The target was cytidylate kinase from Ruminococcus: MTNIITISREFGSGGHEIGEHVAQQLGWKFYDRHIVEQVAKESGLSEKFIEESGEYATSRSSLLFNLSIAGAAMGSGSLSLYDEIYVEQCKLIKKLAAESPCVIVGRCADYVLRERQDCMHIFIWADVKARIERISGQVKEGKSPEKMLKERDNRRRVYYRNYTGQEWGKVQNYQLALCSSALGLETCAELIVQLVKQQNG

The starting minibinder was: SKEKLEKAKEVYEELKKLVEENAGDPDSEYLDFLKLALELLKEALKNGKVPTFEEAREIAKKIMGTYDEDVAFFVLEALLYFKKLMN

All structures and binding effects here were predicted by computer, not measured in a laboratory.

The first variant was P51F/A72I. In the binder, loop residue Pro51 grazed the target's Leu45, and Ala72 on helix 4 rested against the target's Arg33. Predicted affinity following these edits turned out about unchanged, so the start remained the running best. Ile72 also reached target Val36 and Glu37, but the extra contact apparently added little.

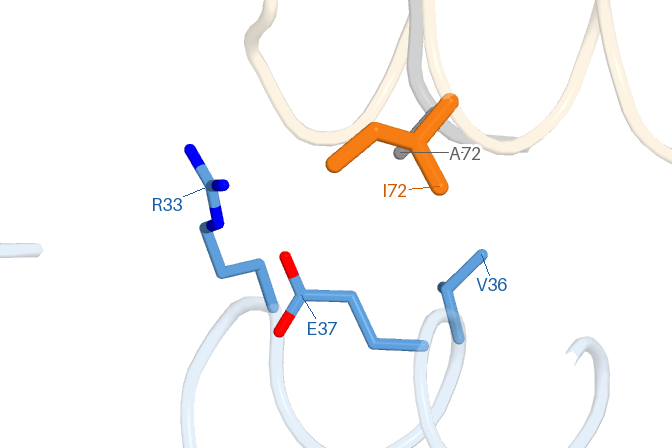
A72I near target Arg33, Val36 and Glu37, with the old side chain gray, the new one orange and target residues blue. Throughout, dashed lines are the polar contacts of just the one model drawn; only those that persist from model to model count as bonds in the text.

Next came Y67R/E77D. The binder's loop residue Tyr67 lay against target Arg33, hydrogen-bonding through its backbone, while binder Glu77 touched target Tyr82. Once these edits were made, predicted recognition deteriorated sharply. The binder shifted, Arg67 found no steady partner, and Asp77 met target Ser62 and Leu64. Repulsion between the arginines may have contributed.

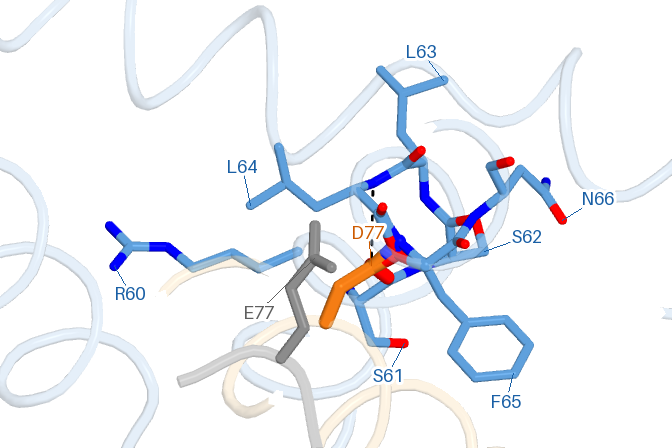
E77D near target Ser62, Leu63 and Leu64.

D27E/S28H altered the binder's first loop. Asp27 paired with target Lys147 and bonded backbone to backbone with target Ser144; Ser28 hydrogen-bonded to target Lys143 and Glu151. This variant gave a predicted affinity loss. His28 kept those hydrogen bonds and Glu27 the salt bridge, but the Ser144 link vanished, suggesting that charge alone could not seat the loop.

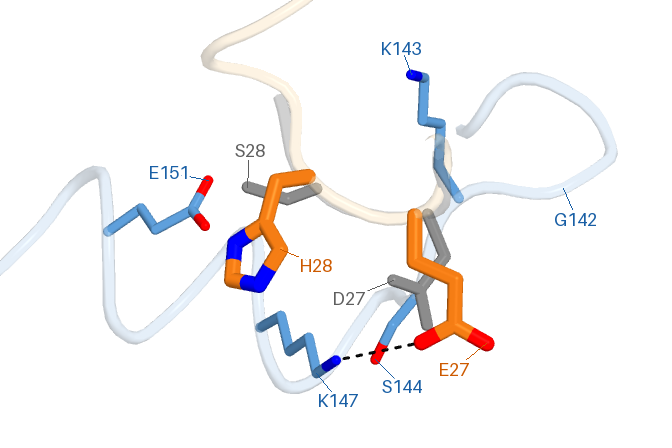
D27E/S28H near target Lys143, Ser144, Lys147 and Glu151.

D27N/F53D/F74M neutralized the same aspartate and replaced binder Phe53, which covered target Glu37 and Ala40, and binder Phe74, which met target Leu67 and Ile69. With these edits, the design likely ranked far below the running best. No reliable complex emerged, leaving the cause open, though Asp53 might have repelled target Glu37.

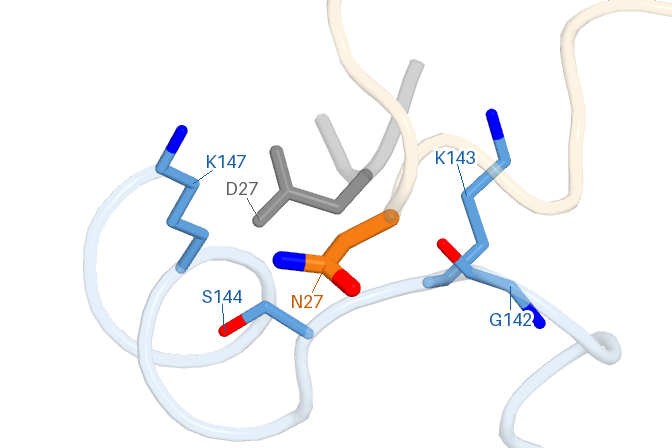
D27N, laid onto the earlier design's pose, near target Lys143, Ser144 and Lys147.

In L34H/D70L/F74Y, the binder's old Leu34 and Phe74 both touched target Ile69, and its Asp70 formed salt bridges with target Arg152 and Arg156. Computed affinity turned out much lower. The binder could not be placed with confidence; removing an acid beside those arginines was one plausible cause, and adding polarity to a hydrophobic patch another.

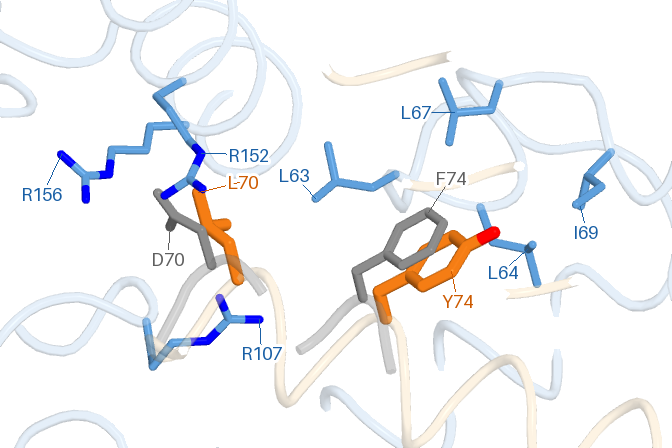
D70L/F74Y near target Leu67, Ile69, Arg152 and Arg156.

D32K/Y81V/K83F replaced binder Asp32, paired with target Lys140 and Lys143; binder Tyr81, against target Thr58 and Leu63; and binder Lys83, paired with target Glu47. Modelled recognition deteriorated severely. No trustworthy arrangement was found, but reversing one paired charge and erasing another probably spoiled the electrostatic match.

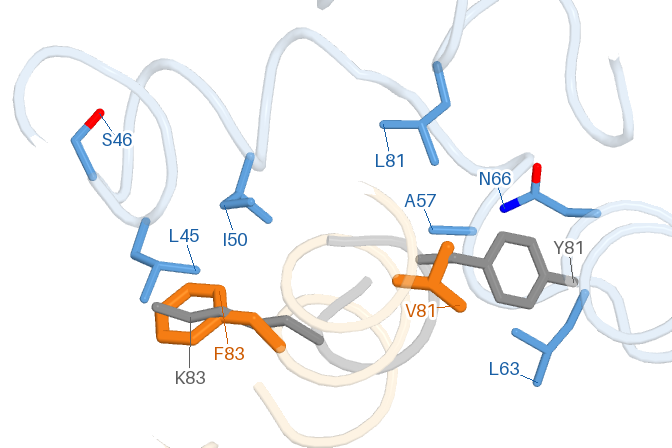
Y81V/K83F near target Leu45, Ile50 and Leu63.

D27H/K84L changed the binder's loop aspartate again, along with its Lys84, which touched target Ile50 and Gly54 from late in helix 4. The result was approximate parity in predicted affinity. His27 gave up the salt bridge but kept the backbone bond to target Ser144, and Leu84 met target Ile50, Ser53 and Leu81. That salt bridge seemed dispensable, unless the leucine compensated.

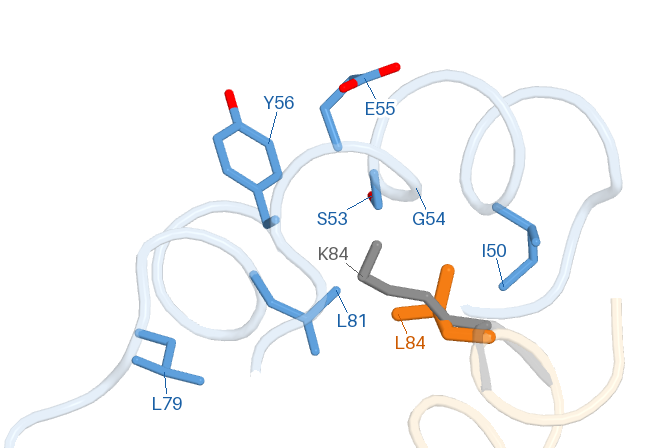
K84L near target Ile50, Ser53 and Leu81.

M64W/F73Q/K84Q replaced that lysine too, with binder Met64, which skimmed target Lys140, and binder Phe73, nestled among target Val36, Ile85, Arg107 and Tyr159. With these edits, the design likely ranked below the running best. Trp64 made only glancing contact, while Gln73 hydrogen-bonded to target Gln89 and Arg107, and Gln84 to target Ile50 and Tyr56. The polar bonds perhaps could not repay the loss of a buried ring.

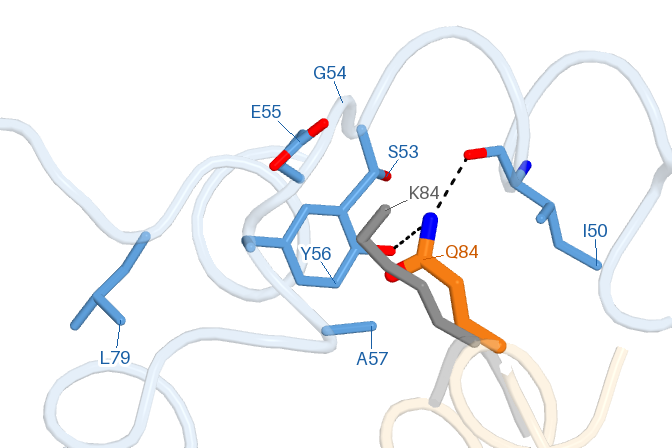
K84Q near target Ile50, Tyr56 and Ala57.

F33Y/Y67R changed binder Phe33, at the fringe of target Arg152 and Arg155, and binder Tyr67, against target Arg33. Predicted affinity turned out far lower. Tyr33 gained a hydrogen bond to target Arg155, but Arg67 scarcely reached target Arg33, and binder Asp27 lost its bonds to target Ser144 and Lys147. Suspicion of Y67R grew, although it had not been tested alone.

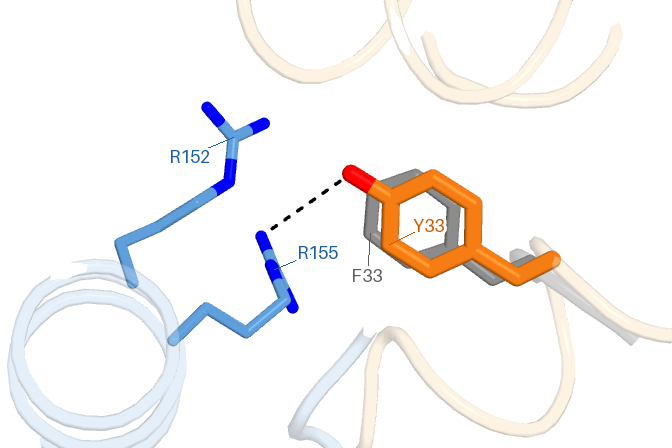
F33Y near target Arg152 and Arg155.

L76K/L80D put charges on binder helix 4, where Leu76 contacted target Val36, Val39 and Ala40, and Leu80 sat among target residues including Leu45, Phe49, Ile50 and Ile85. Once these edits were made, computed recognition deteriorated greatly. Lys76 held no lasting contact and Asp80 only brushed target Ile85. This oily surface presumably offered the charges nothing in return for shedding water.

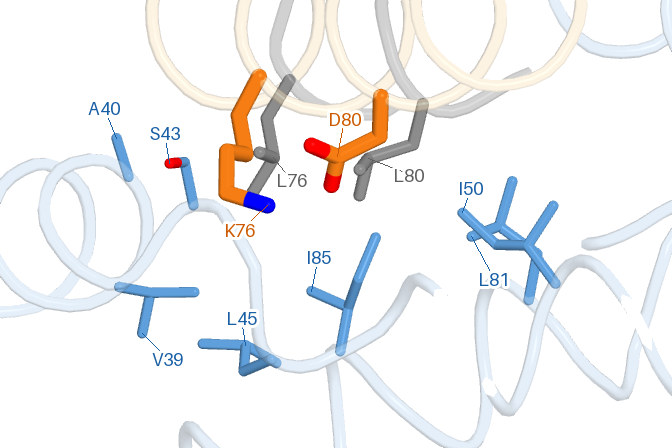
L76K/L80D near target Val39, Ala40, Leu45 and Ile85.

I63Q/D70W/E77I involved binder Ile63, whose backbone bonded to target Lys140, and the binder's acids facing target Arg152, Arg156 and Tyr82. This variant brought a large predicted affinity loss. Gln63 and Ile77 kept the old partners, while Trp70 spread over target Arg155, Arg156 and Tyr159, and the binder's first loop lost bonds. As with D70L, the missing salt bridges were a reasonable suspect.

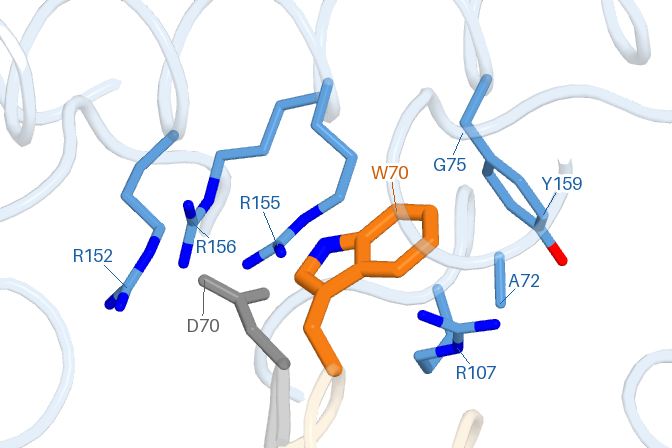
D70W near target Arg152, Arg155, Arg156 and Tyr159.

D25Y/L80V/Y81S replaced the binder's loop residue Asp25, paired with target Lys147, its Leu80 in the hydrophobic patch, and its Tyr81 beside target Thr58 and Leu63. With these edits, the design likely ranked above the running best, and it took that place. Tyr25 had no stable contact, Val80 touched target Phe49 and Ile85, and Ser81 grazed target Leu81 and Tyr82. These sparser contacts did not explain the gain.

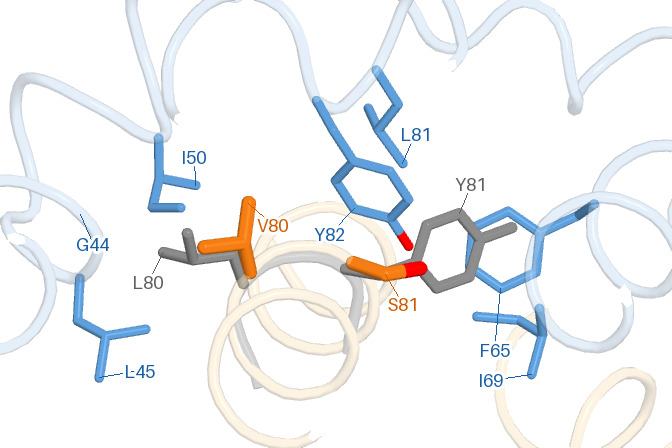
L80V/Y81S near target Leu45, Ile50, Leu81 and Tyr82.

On that background came F73W/E77I/K83R. Binder Phe73 touched target Val36, Arg107 and Tyr159; binder Glu77 met target Tyr82 and now Arg155; binder Lys83 paired with target Glu47. Modelled affinity turned out lower. Trp73 added contact with target Ile85, but neither Ile77 nor Arg83 retained a salt bridge. Those losses, or the bulkier ring, could have been responsible.

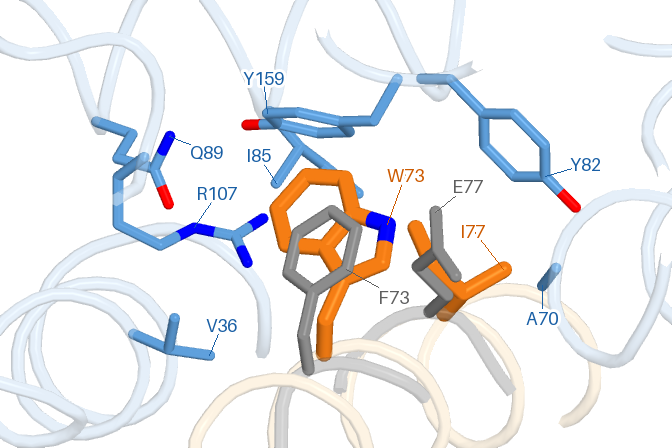
F73W/E77I near target Val36, Tyr82, Ile85 and Arg107.

E69W/V71W altered the start of binder helix 4, where Glu69 bridged target Arg9 and Arg107 and Val71 lightly met target Arg152. With both tryptophans installed, predicted recognition deteriorated steeply. There was no dependable structure to inspect, but lost charge pairing and crowding were both plausible.

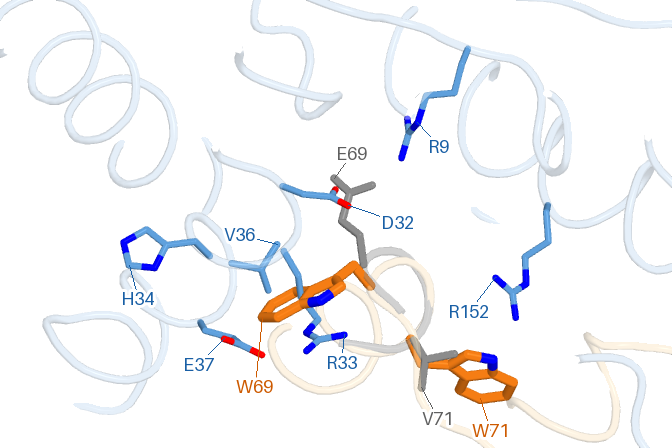
E69W/V71W, laid onto the earlier design's pose, near target Arg9, Arg33 and Arg152.

In E14N/Y30P/Y67D, the binder's old Glu14 had no regular partner, its Tyr30 skimmed target Ala70 and Glu151, and its Tyr67 leaned on target Arg33. The outcome was a large predicted affinity loss. Asn14 reached target Ala73 and Pro30 target Glu151, but Asp67 disengaged and binder Asp27 lost its salt bridge. Neither charge seemed able to replace the ring at position 67, though proline may also have distorted helix 2.

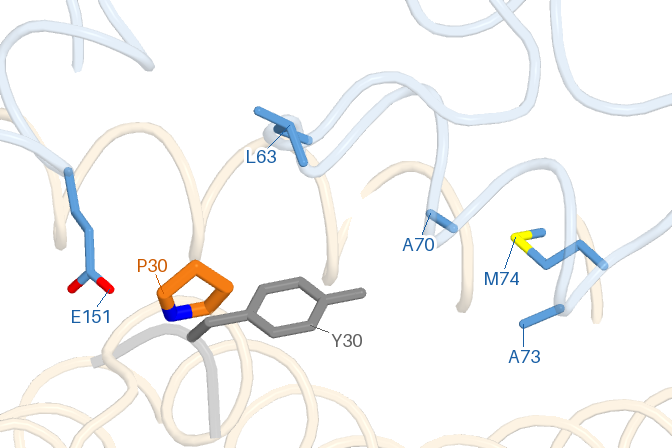
Y30P near target Ala70, Ala73 and Glu151.

V11E/K84Y changed binder Val11, on helix 1 without a steady target contact, and binder Lys84, then against target Ile50 and Ser53. With this pair, the design likely ranked above the running best, and both edits were carried forward. Glu11 only brushed target Arg60, Ser61 and Leu64, whereas Tyr84 lay across target Ile50, Gly54, Ala57 and Leu81. Broader ring packing may have helped, as may attraction between Glu11 and that arginine.

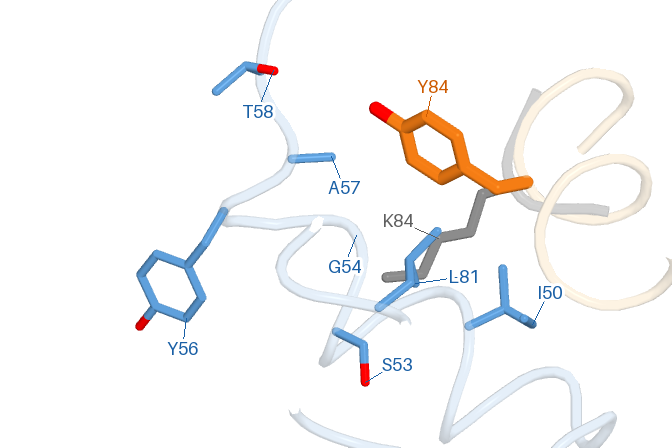
K84Y near target Ile50, Gly54, Ala57 and Leu81.

T66K/D68Q/F82V followed. In the binder's loop before helix 4, Thr66 grazed target Gln138 and Arg152, and Asp68 paired with that arginine; binder Phe82 touched target Leu67. Computed affinity turned out much lower. The binding geometry was unresolved, but a more positive loop probably suited the arginine poorly, and valine offered less surface than phenylalanine.

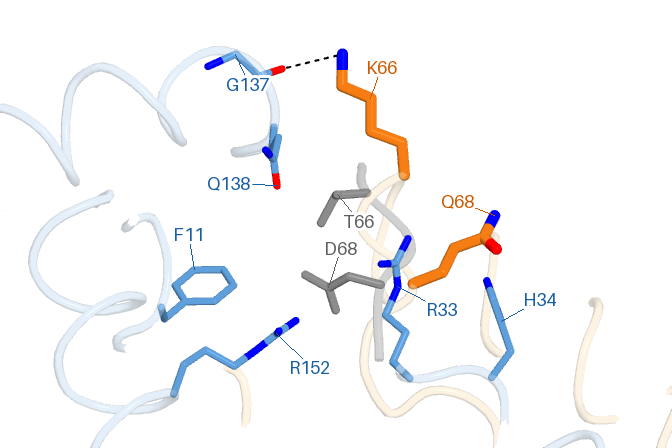
T66K/D68Q near target Arg33, Gln138 and Arg152.

F73D/E77M/V80Y replaced the binder's ring against target Val36, Arg107 and Tyr159, its glutamate against target Tyr82, and its valine among target Gly44, Ile50, Leu81 and Ile85. Once these edits were made, predicted recognition deteriorated. Asp73 formed salt bridges with target Arg107 and Arg155, Met77 kept its neighbor, and Tyr80 occupied the hydrophobic patch, while binder Lys83 lost its bridge to target Glu47. Again, polar bonds seemed a poor trade for Phe73, though the other edits could have shared the blame.

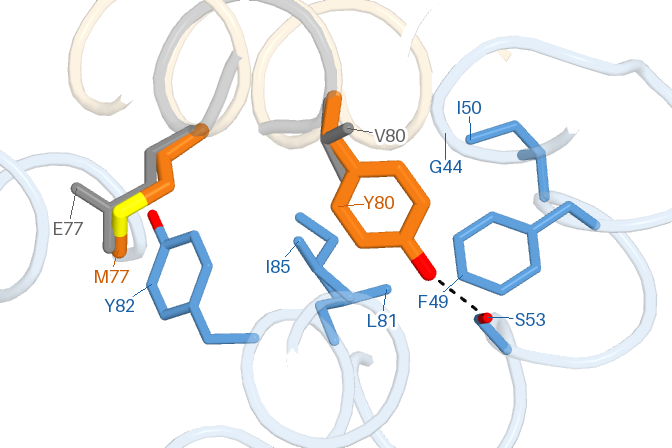
E77M/V80Y near target Phe49, Leu81, Tyr82 and Ile85.

The best design overall therefore carried V11E/D25Y/L80V/Y81S/K84Y. It was predicted to bind better than the start, with a confidently modelled interface, and its sequence was: SKEKLEKAKEEYEELKKLVEENAGYPDSEYLDFLKLALELLKEALKNGKVPTFEEAREIAKKIMGTYDEDVAFFVLEALVSFKYLMN

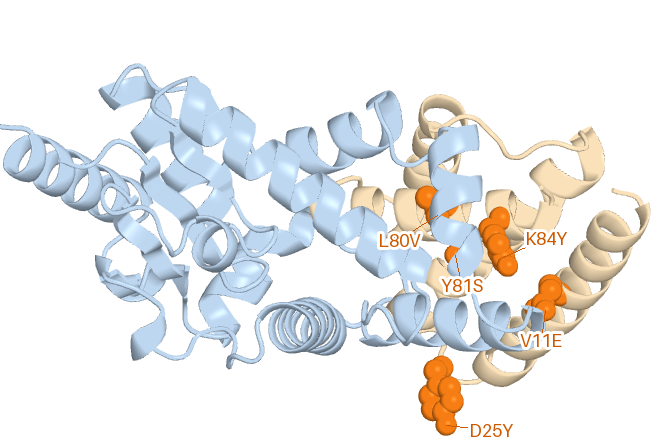
The whole final complex, with the target pale blue, the binder pale orange and side chains that differ from the start as orange spheres.

For this target, the predictions favored a binder whose helix 4 joined a hydrophobic face to an acidic beginning, though edits always came in groups and each position's role remained an inference. The face called for phenylalanine at binder position 73, nonpolar side chains at 76 and 80, and, in the best design, serine at 81 and tyrosine at 84. Acids at binder positions 68 to 70 matched target Arg9, Arg107, Arg152 and Arg156. Around them, the predictions favored keeping binder Tyr67 against target Arg33, binder Asp32 and Lys83 beside opposite charges, and the backbone of binder residue 27 bonded to target Ser144. They disfavored charges at binder positions 67, 76 and 80, polar replacements for Phe73, and giving up the acids at 68 to 70, even for larger side chains.